# Editing a minibinder against a Gilliamella SMI1/KNR4 family protein

The target is an SMI1/KNR4 family protein from unclassified Gilliamella.

Target sequence: MLNKNKFFKCEKQLTNDNLTECENKLGIKIPSSLKQLYLTCNGGNIYQNVCIIDRFPYKFKISKFLAIKYNQAFKNDPDFLLEGIVLEHWNENKLPKTLLPFALDYGDGFLCINIDTGAIYQYIRFAWDTTLSKEQNFEKIVFIYLIHWENSWIV

Starting binder sequence: NERRRRIYDKLKNQADYQMEVAYDAVEASNSDYDDEIEKLEDRLDDLFDELADTEDDEEFEELVERVKRVMRKALATLREIVREYERRLEQ

Predicted complex (target, then binder):
């Protein structure tokens, strides 16, 4: 269960209208579970940031969540907002439009949610290989399927 | 050179994190990939030593690409570990 006490350094609180505005800019619907996270804390850090997946021999470490609309340190520059970062990657064809990044890991990779299925992926940004096709990169190199959101791996 | 130092530091952080994830996966799965992961880490250690000593920009860029290739192999190995673990659970 998400609790505001588990987060710190959150940006300004979002409204549902703010989330709808973001959805309109991106041309997608944000999964309701992710909306609940952002209504609890916008773009903050999490105290218990190590995620262990019970069924997988895999754990990862969350650095911070990407902020929507507000980033005080950067005066809301889109380059430091979820919507700006996402549009840049989608427009450059380095990220499928079905995957929405929402957090950074400690290796400067993204955590993404599939907006249709709720499946969570780790996007390994440094692994992009310019000698491979986009499709080969997506399948072999840059994405690790982790878990569906509804399972117990989320902090 | 400040530029090379920044690239080195970022790449080293990414590699160290990736190897931590791989070792955790080997331990959690009780898998046979210990030796392969250790070889990849040893090779990364050697490449980072060479990167630290390199003063030629062209040689530096080549070494960065070699590091990335080893990291991609480590990622592929990680995928095999996870896939094998999932097969074990189906049995």
């Amino acid at each position: 269960m998400l609790n505001k006490n588990k987060f710190f350094k959150c940006e300004k609180q979002l409204t549902n209208d703010n989330l709808t505005e973001c959805e309109n800019k991106l041309g997608i619907k944000i999964p309701s579970s992710l909306k609940q996270l952002y209504l609890t804390c916008n773009g903050g850090n999490i105290y218990q940031n190590v995620c262990i997946i019970d069924r997988f021999p895999y754990k990862f470490k969350i650095s911070k969540f990407l902020a929507i609309k507000y980033n005080q340190a950067f005066k809301n520059d889109p380059d430091f907002l979820l919507e700006g970062i996402v549009l840049e990657h989608w427009n450059e064809n380095k990220l499928p439009k079905t995957l929405l990044p929402f957090a950074l890991d400690y290796g400067d990779g993204f955590l993404c949610i599939n907006i249709d299925t709720g499946a969570i992926y780790q996007y390994i940004r440094f692994a992009w290989d310019t000698t491979l096709s986009k499709e080969q990169n997506f399948e072999k190199i840059v994405f690790i399927y982790l878990i569906h959101w509804e399972n117990s791996w989320i902090v | 050179n400040e530029r090379r130092r920044r690239i080195y530091d970022k790449l080293k952080n990414q590699a160290d994190y990736q190897m931590e994830v791989a070792y955790d996966a080997v331990e959690a799965s009780n898998s046979d990939y210990d030796d392969e992961i250790e070889k990849l880490e040893d090779r990364l250690d050697d490449l980072f030593d060479e990167l630290a000593d390199t003063e030629d920009d062209e040689e530096f860029e080549e070494l960065v690409e070699r590091v990335k290739r080893v990291m991609r192999k480590a990622l592929a190995t990680l995928r095999e570990i996870v896939r094998e673990y999932e097969r074990r659970l189906e049995q």

All structures and binding outcomes described here are computed predictions, not measurements.

## Candidate 1: Y85I

Binder Y85, in helix 3, rests against target R55, F56 and P57. Predicted binding after Y85I is far worse than that of the reference, the best design so far and here the starting one. The binder can no longer be placed reliably, suggesting that isoleucine cannot replace the broad aromatic ring.

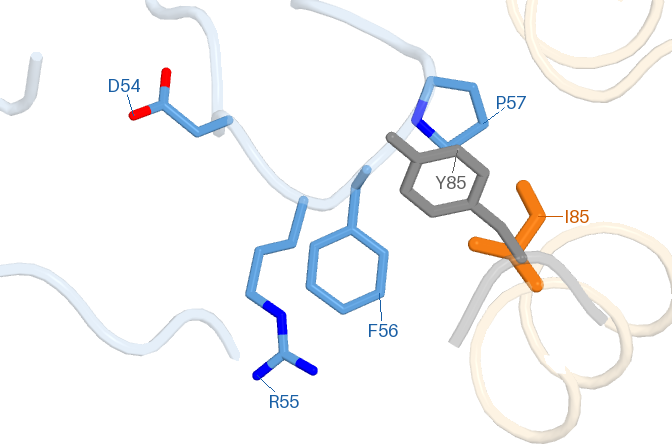
Y85I, with the old side chain gray, the new one orange and target D54, R55, F56 and P57 blue. These views use one predicted model apiece and draw its polar contacts as dashes; the discussion ignores those that don't recur across predictions.

## Candidate 2: A28R and R87E

Binder A28 in helix 1 touches target P57, while R87 in helix 3 has no steady partner. This variant is predicted to engage the target more strongly than the reference does, and replaces it. R28 still meets P57 and E87 makes no lasting contact, so the contacts do not explain the gain.

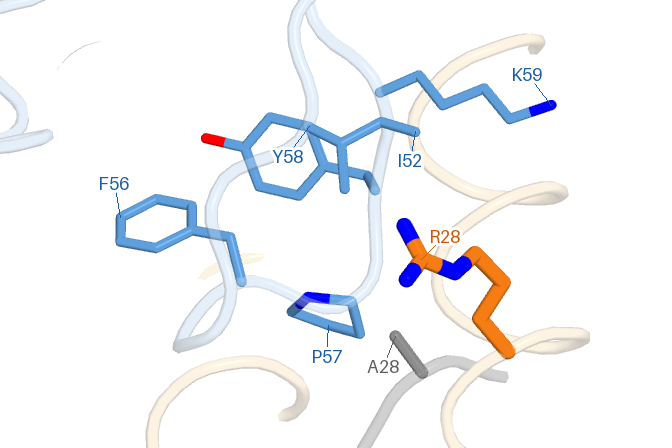
A28R beside target F56, P57, Y58 and K59.

## Candidate 3: Q18D and M71W

Binder Q18 (helix 1) and M71 (helix 3) both lean on target F126. In this variant, the modelled interaction is greatly weakened. W71 keeps F126, but D18 only grazes target G107 and D108. The binder shifts, losing its K10 salt bridge to D108 and its N13 hydrogen bond to target Y106. Tryptophan's bulk or the added negative charge near D108 may be responsible.

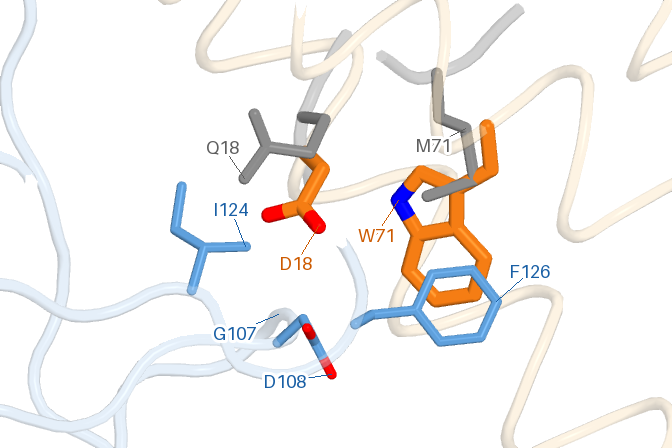
Q18D and M71W with target G107, D108, I124 and F126.

## Candidate 4: K68W

Binder K68, in helix 3, just brushes target F126. Under K68W, the interface is expected to become weaker. W68 lies against F126, but despite some gains elsewhere, binder Q14 leaves that ring and N13 loses its bond to target Y106. The large indole probably disturbs how helix 1 sits.

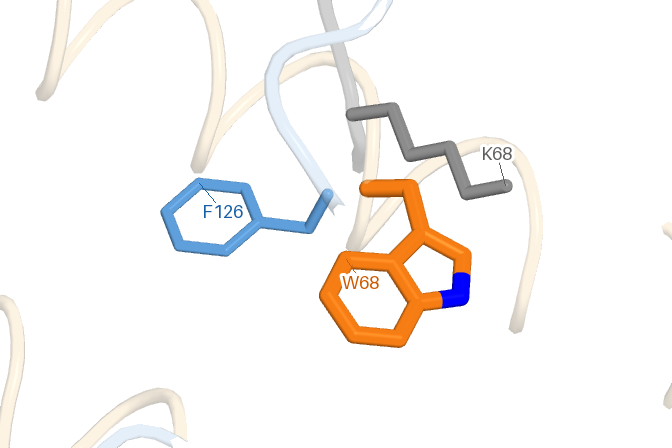
K68W next to target F126.

## Candidate 5: D24M and Y85F

Binder D24 (helix 1) touches target Y58 and K59 and hydrogen-bonds to the K59 backbone; Y85 covers target R55 through P57. The predicted interaction suffers. Both replacements keep their packing partners, but the K59 bond disappears, as does the bond from binder R79 to target F143. Losing either the carboxylate or the tyrosine hydroxyl could matter.

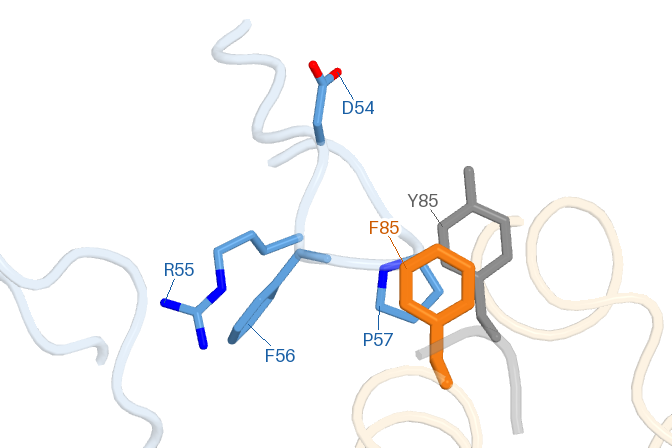
Y85F with target R55, F56 and P57.

## Candidate 6: R72Y and R79K

In binder helix 3, R72 forms a salt bridge with target D129 and bonds to the W128 backbone, while R79 bonds to the backbone of target K140, I141 and F143. With these edits, the binder is expected to underperform the reference. Y72 merely skims target A127; K79 touches target I144 but keeps only the K140 bond. Arginine's reach and multiple hydrogen-bond donors likely suit these sites better.

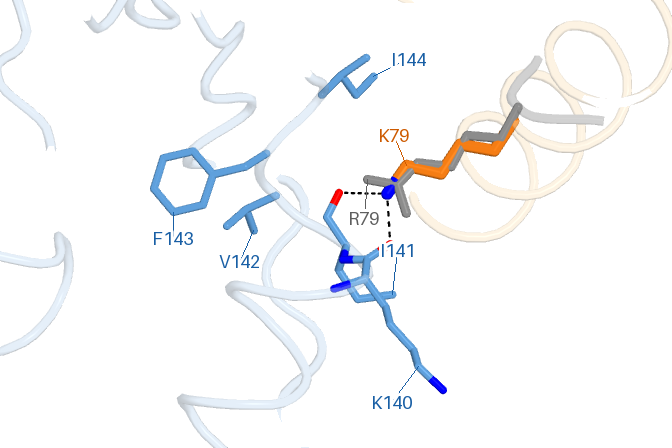
R79K alongside target K140 through I144.

## Candidate 7: V21I and K68L

Binder V21 (helix 1) sits against target Y58, and K68 hardly reaches target F126. Computed binding after these edits is better than that of the reference, and both carry forward. I21 keeps Y58, L68 settles on F126, and binder A25 gains a backbone hydrogen bond with target P57. Fuller aliphatic packing on either aromatic ring may explain the gain.

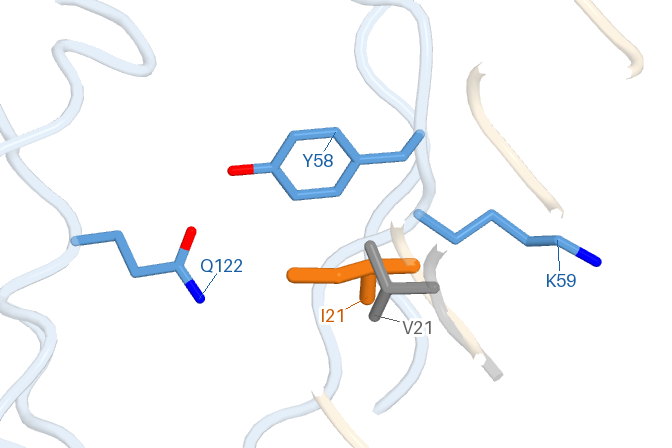
V21I near target Y58, K59 and Q122.

## Candidate 8: L68F and L89I

In binder helix 3, L68 contacts target F126 and L89 contacts target R55. This variant is predicted to engage the target far less strongly than the reference does. Both contacts persist, but binder Q14 loses F126 and R72 loses its W128 bond and D129 packing on the target. As with K68W, an aromatic at 68 may displace Q14, though isoleucine's branching at 89 could also contribute.

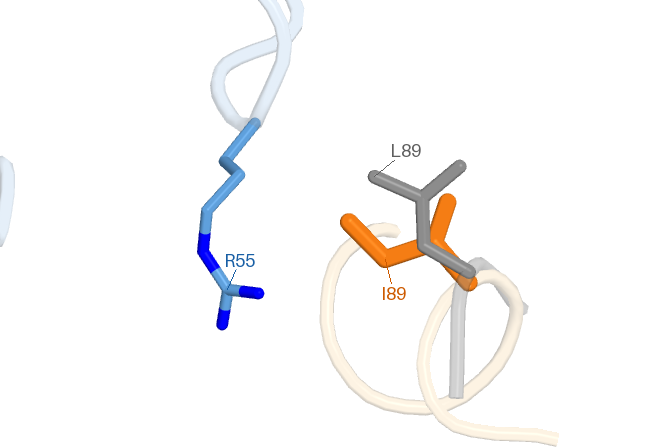
L89I beside target R55.

## Candidate 9: R28T

Binder R28, in helix 1, lies against target P57. In the R28T variant, the modelled interaction is strengthened, making it the reference. T28 keeps the packing and adds a hydrogen bond to the P57 backbone. Binder D24 gains a salt bridge with target K59, and the L89 backbone bonds to target R55. A short side chain bearing a hydroxyl seems to fit this loop closely.

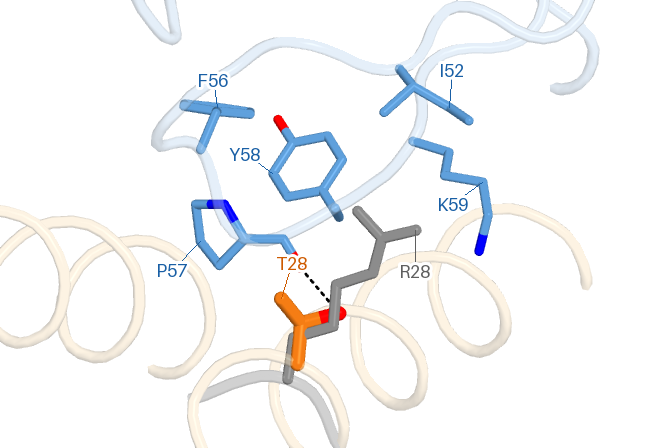
R28T with target F56, P57, Y58 and K59.

## Candidate 10: A25T and N30G

Binder A25 (helix 1) nestles against target P57 and Y58; N30, in a binder loop, has no stable target contact. Under these edits, the interface is expected to become much weaker. T25 keeps only P57, G30 stays unengaged, and the new T28 bond and D24 salt bridge vanish. Threonine may crowd a tight spot, or glycine may loosen the binder's loop.

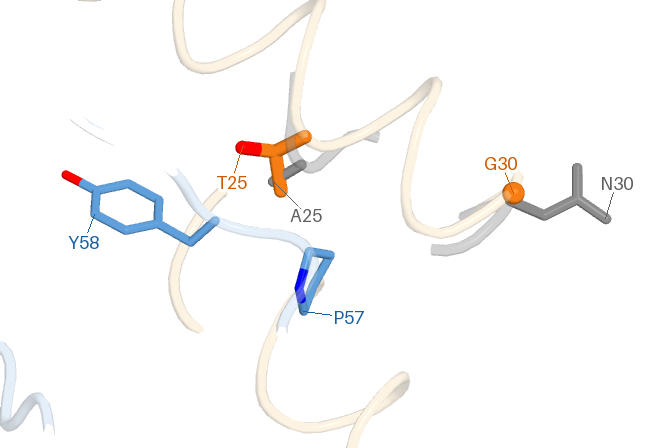
A25T and N30G with target P57 and Y58.

## Candidate 11: K10Y and R72E

Binder K10 (helix 1) pairs with target D108, while R72 bonds to the backbone of target A127 and W128 and touches D129. The predicted interaction suffers badly. Y10 trades the salt bridge for a hydrogen bond to D108. E72 pairs with target K140, but loses the backbone bonds and sits near the like-charged D129. These acidic target sites probably prefer positive partners.

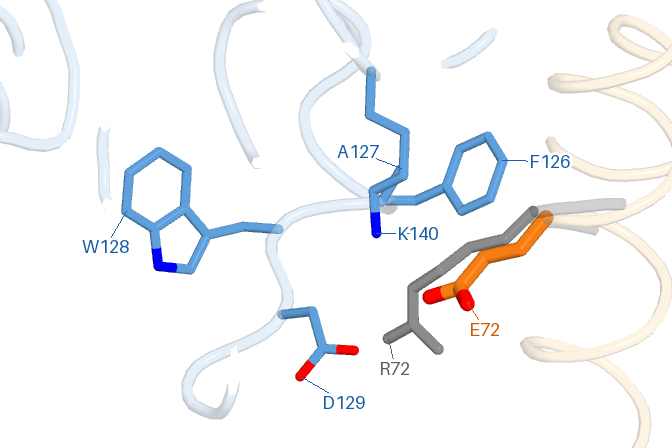
R72E among target A127, W128, D129 and K140.

## Candidate 12: K10I and M71Y

Binder K10 bridges to target D108, and M71 rests on target F126. With this pair included, the binder is expected to fall far short of the reference. I10 loses the bridge and scarcely reaches F126. Y71 spreads over target I124, F126 and A127, while binder Q18 loses F126. The lost charge, crowding by the ring, or both may outweigh the added packing.

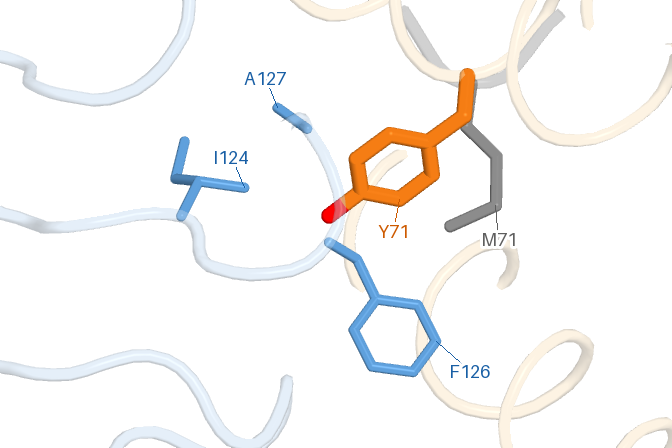
M71Y with target I124, F126 and A127.

## Candidate 13: Y17K and V82Y

Binder Y17 (helix 1) bonds to the target K61 backbone and lies across D105 through G107; binder V82 (helix 3) fits against target F56, P57 and Y58. Predicted binding after these edits is far worse than that of the reference. No reliable bound arrangement emerges. Removing a well-seated ring at 17 or forcing one in at 82 could each be the cause.

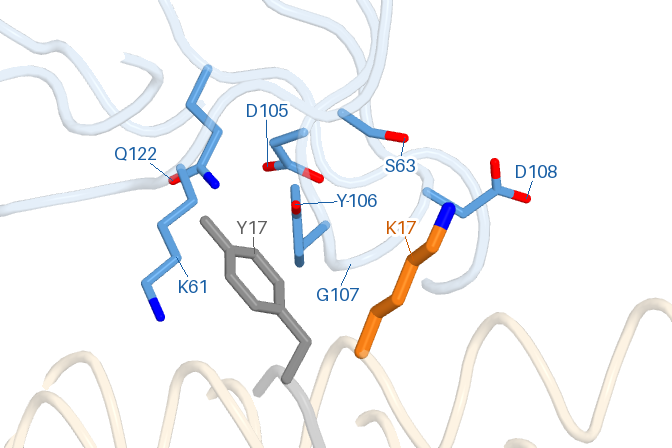
Y17K near target K61, D105, Y106 and G107.

## Candidate 14: D24Y and L78D

Binder D24 holds target K59 by a salt bridge and a backbone hydrogen bond, while L78 (helix 3) touches target Y58. This variant is predicted to engage the target less strongly than the reference does. Y24 lies along target P57 through K59 without either polar link, and D78 makes no steady contact. Each edit plausibly removes chemistry that matches its site.

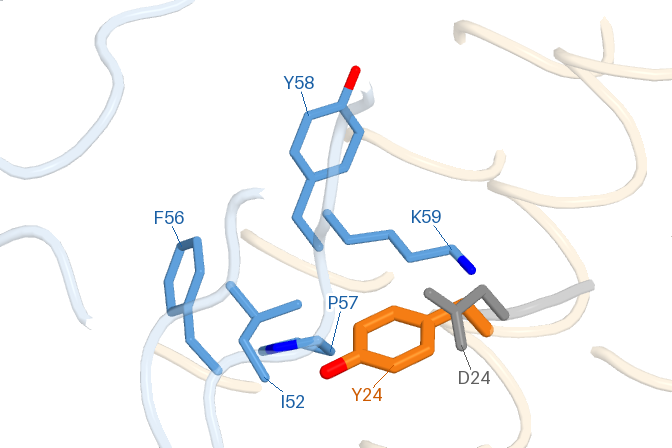
D24Y beside target P57, Y58 and K59.

## Candidate 15: V82L and L89A

In binder helix 3, V82 meets target F56 through Y58, and L89 both touches and bonds to target R55. In this variant, the modelled interaction is sharply weakened. L82 keeps its partners, but A89 lets go of R55 and binder T28 loses its bond to target P57. Leucine may push the target loop away, or alanine may be too short to support it.

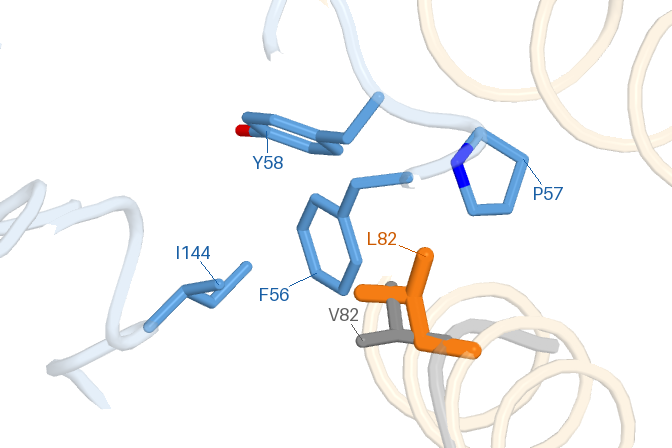
V82L with target F56, P57, Y58 and I144.

## The final design

Candidate 9 is the best overall, with predicted binding far better than the start and a confidently modelled interface. Relative to the start, it carries V21I, A28T, K68L and R87E.

Final binder sequence: NERRRRIYDKLKNQADYQMEIAYDAVETSNSDYDDEIEKLEDRLDDLFDELADTEDDEEFEELVERVLRVMRKALATLREIVREYEERLEQ

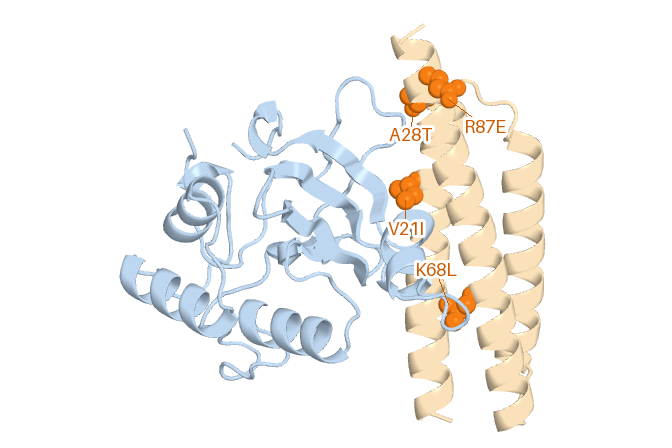
The final complex, with the target pale blue, the binder pale orange and side chains that differ from the start as orange spheres.

## What this target wants from a binder

The predictions favor a close fit of binder helices 1 and 3 around the target loop from R55 to K59. Single edits give the clearest evidence: tyrosine over isoleucine at binder position 85, and a small hydrogen-bonding threonine over arginine at 28. Paired edits suggest, less certainly, keeping an acid at 24 for target K59, alanine at 25, valine at 82, isoleucine at 21 and leucines at 78 and 89.

Elsewhere, the favored binder keeps K10 opposite target D108, Y17 against target K61 and Y106, and arginines at 72 and 79 to donate hydrogen bonds to the target backbone. Near target F126, it carries the nonaromatic L68 and M71.

The predictions disfavor every candidate with an aromatic at binder position 68 or 71, a larger residue at 25 or 82, or an acid at 18, 72 or 78, although only K68W among these is tested alone. Added bulk appears to help only when the surrounding hydrogen bonds and salt bridges survive.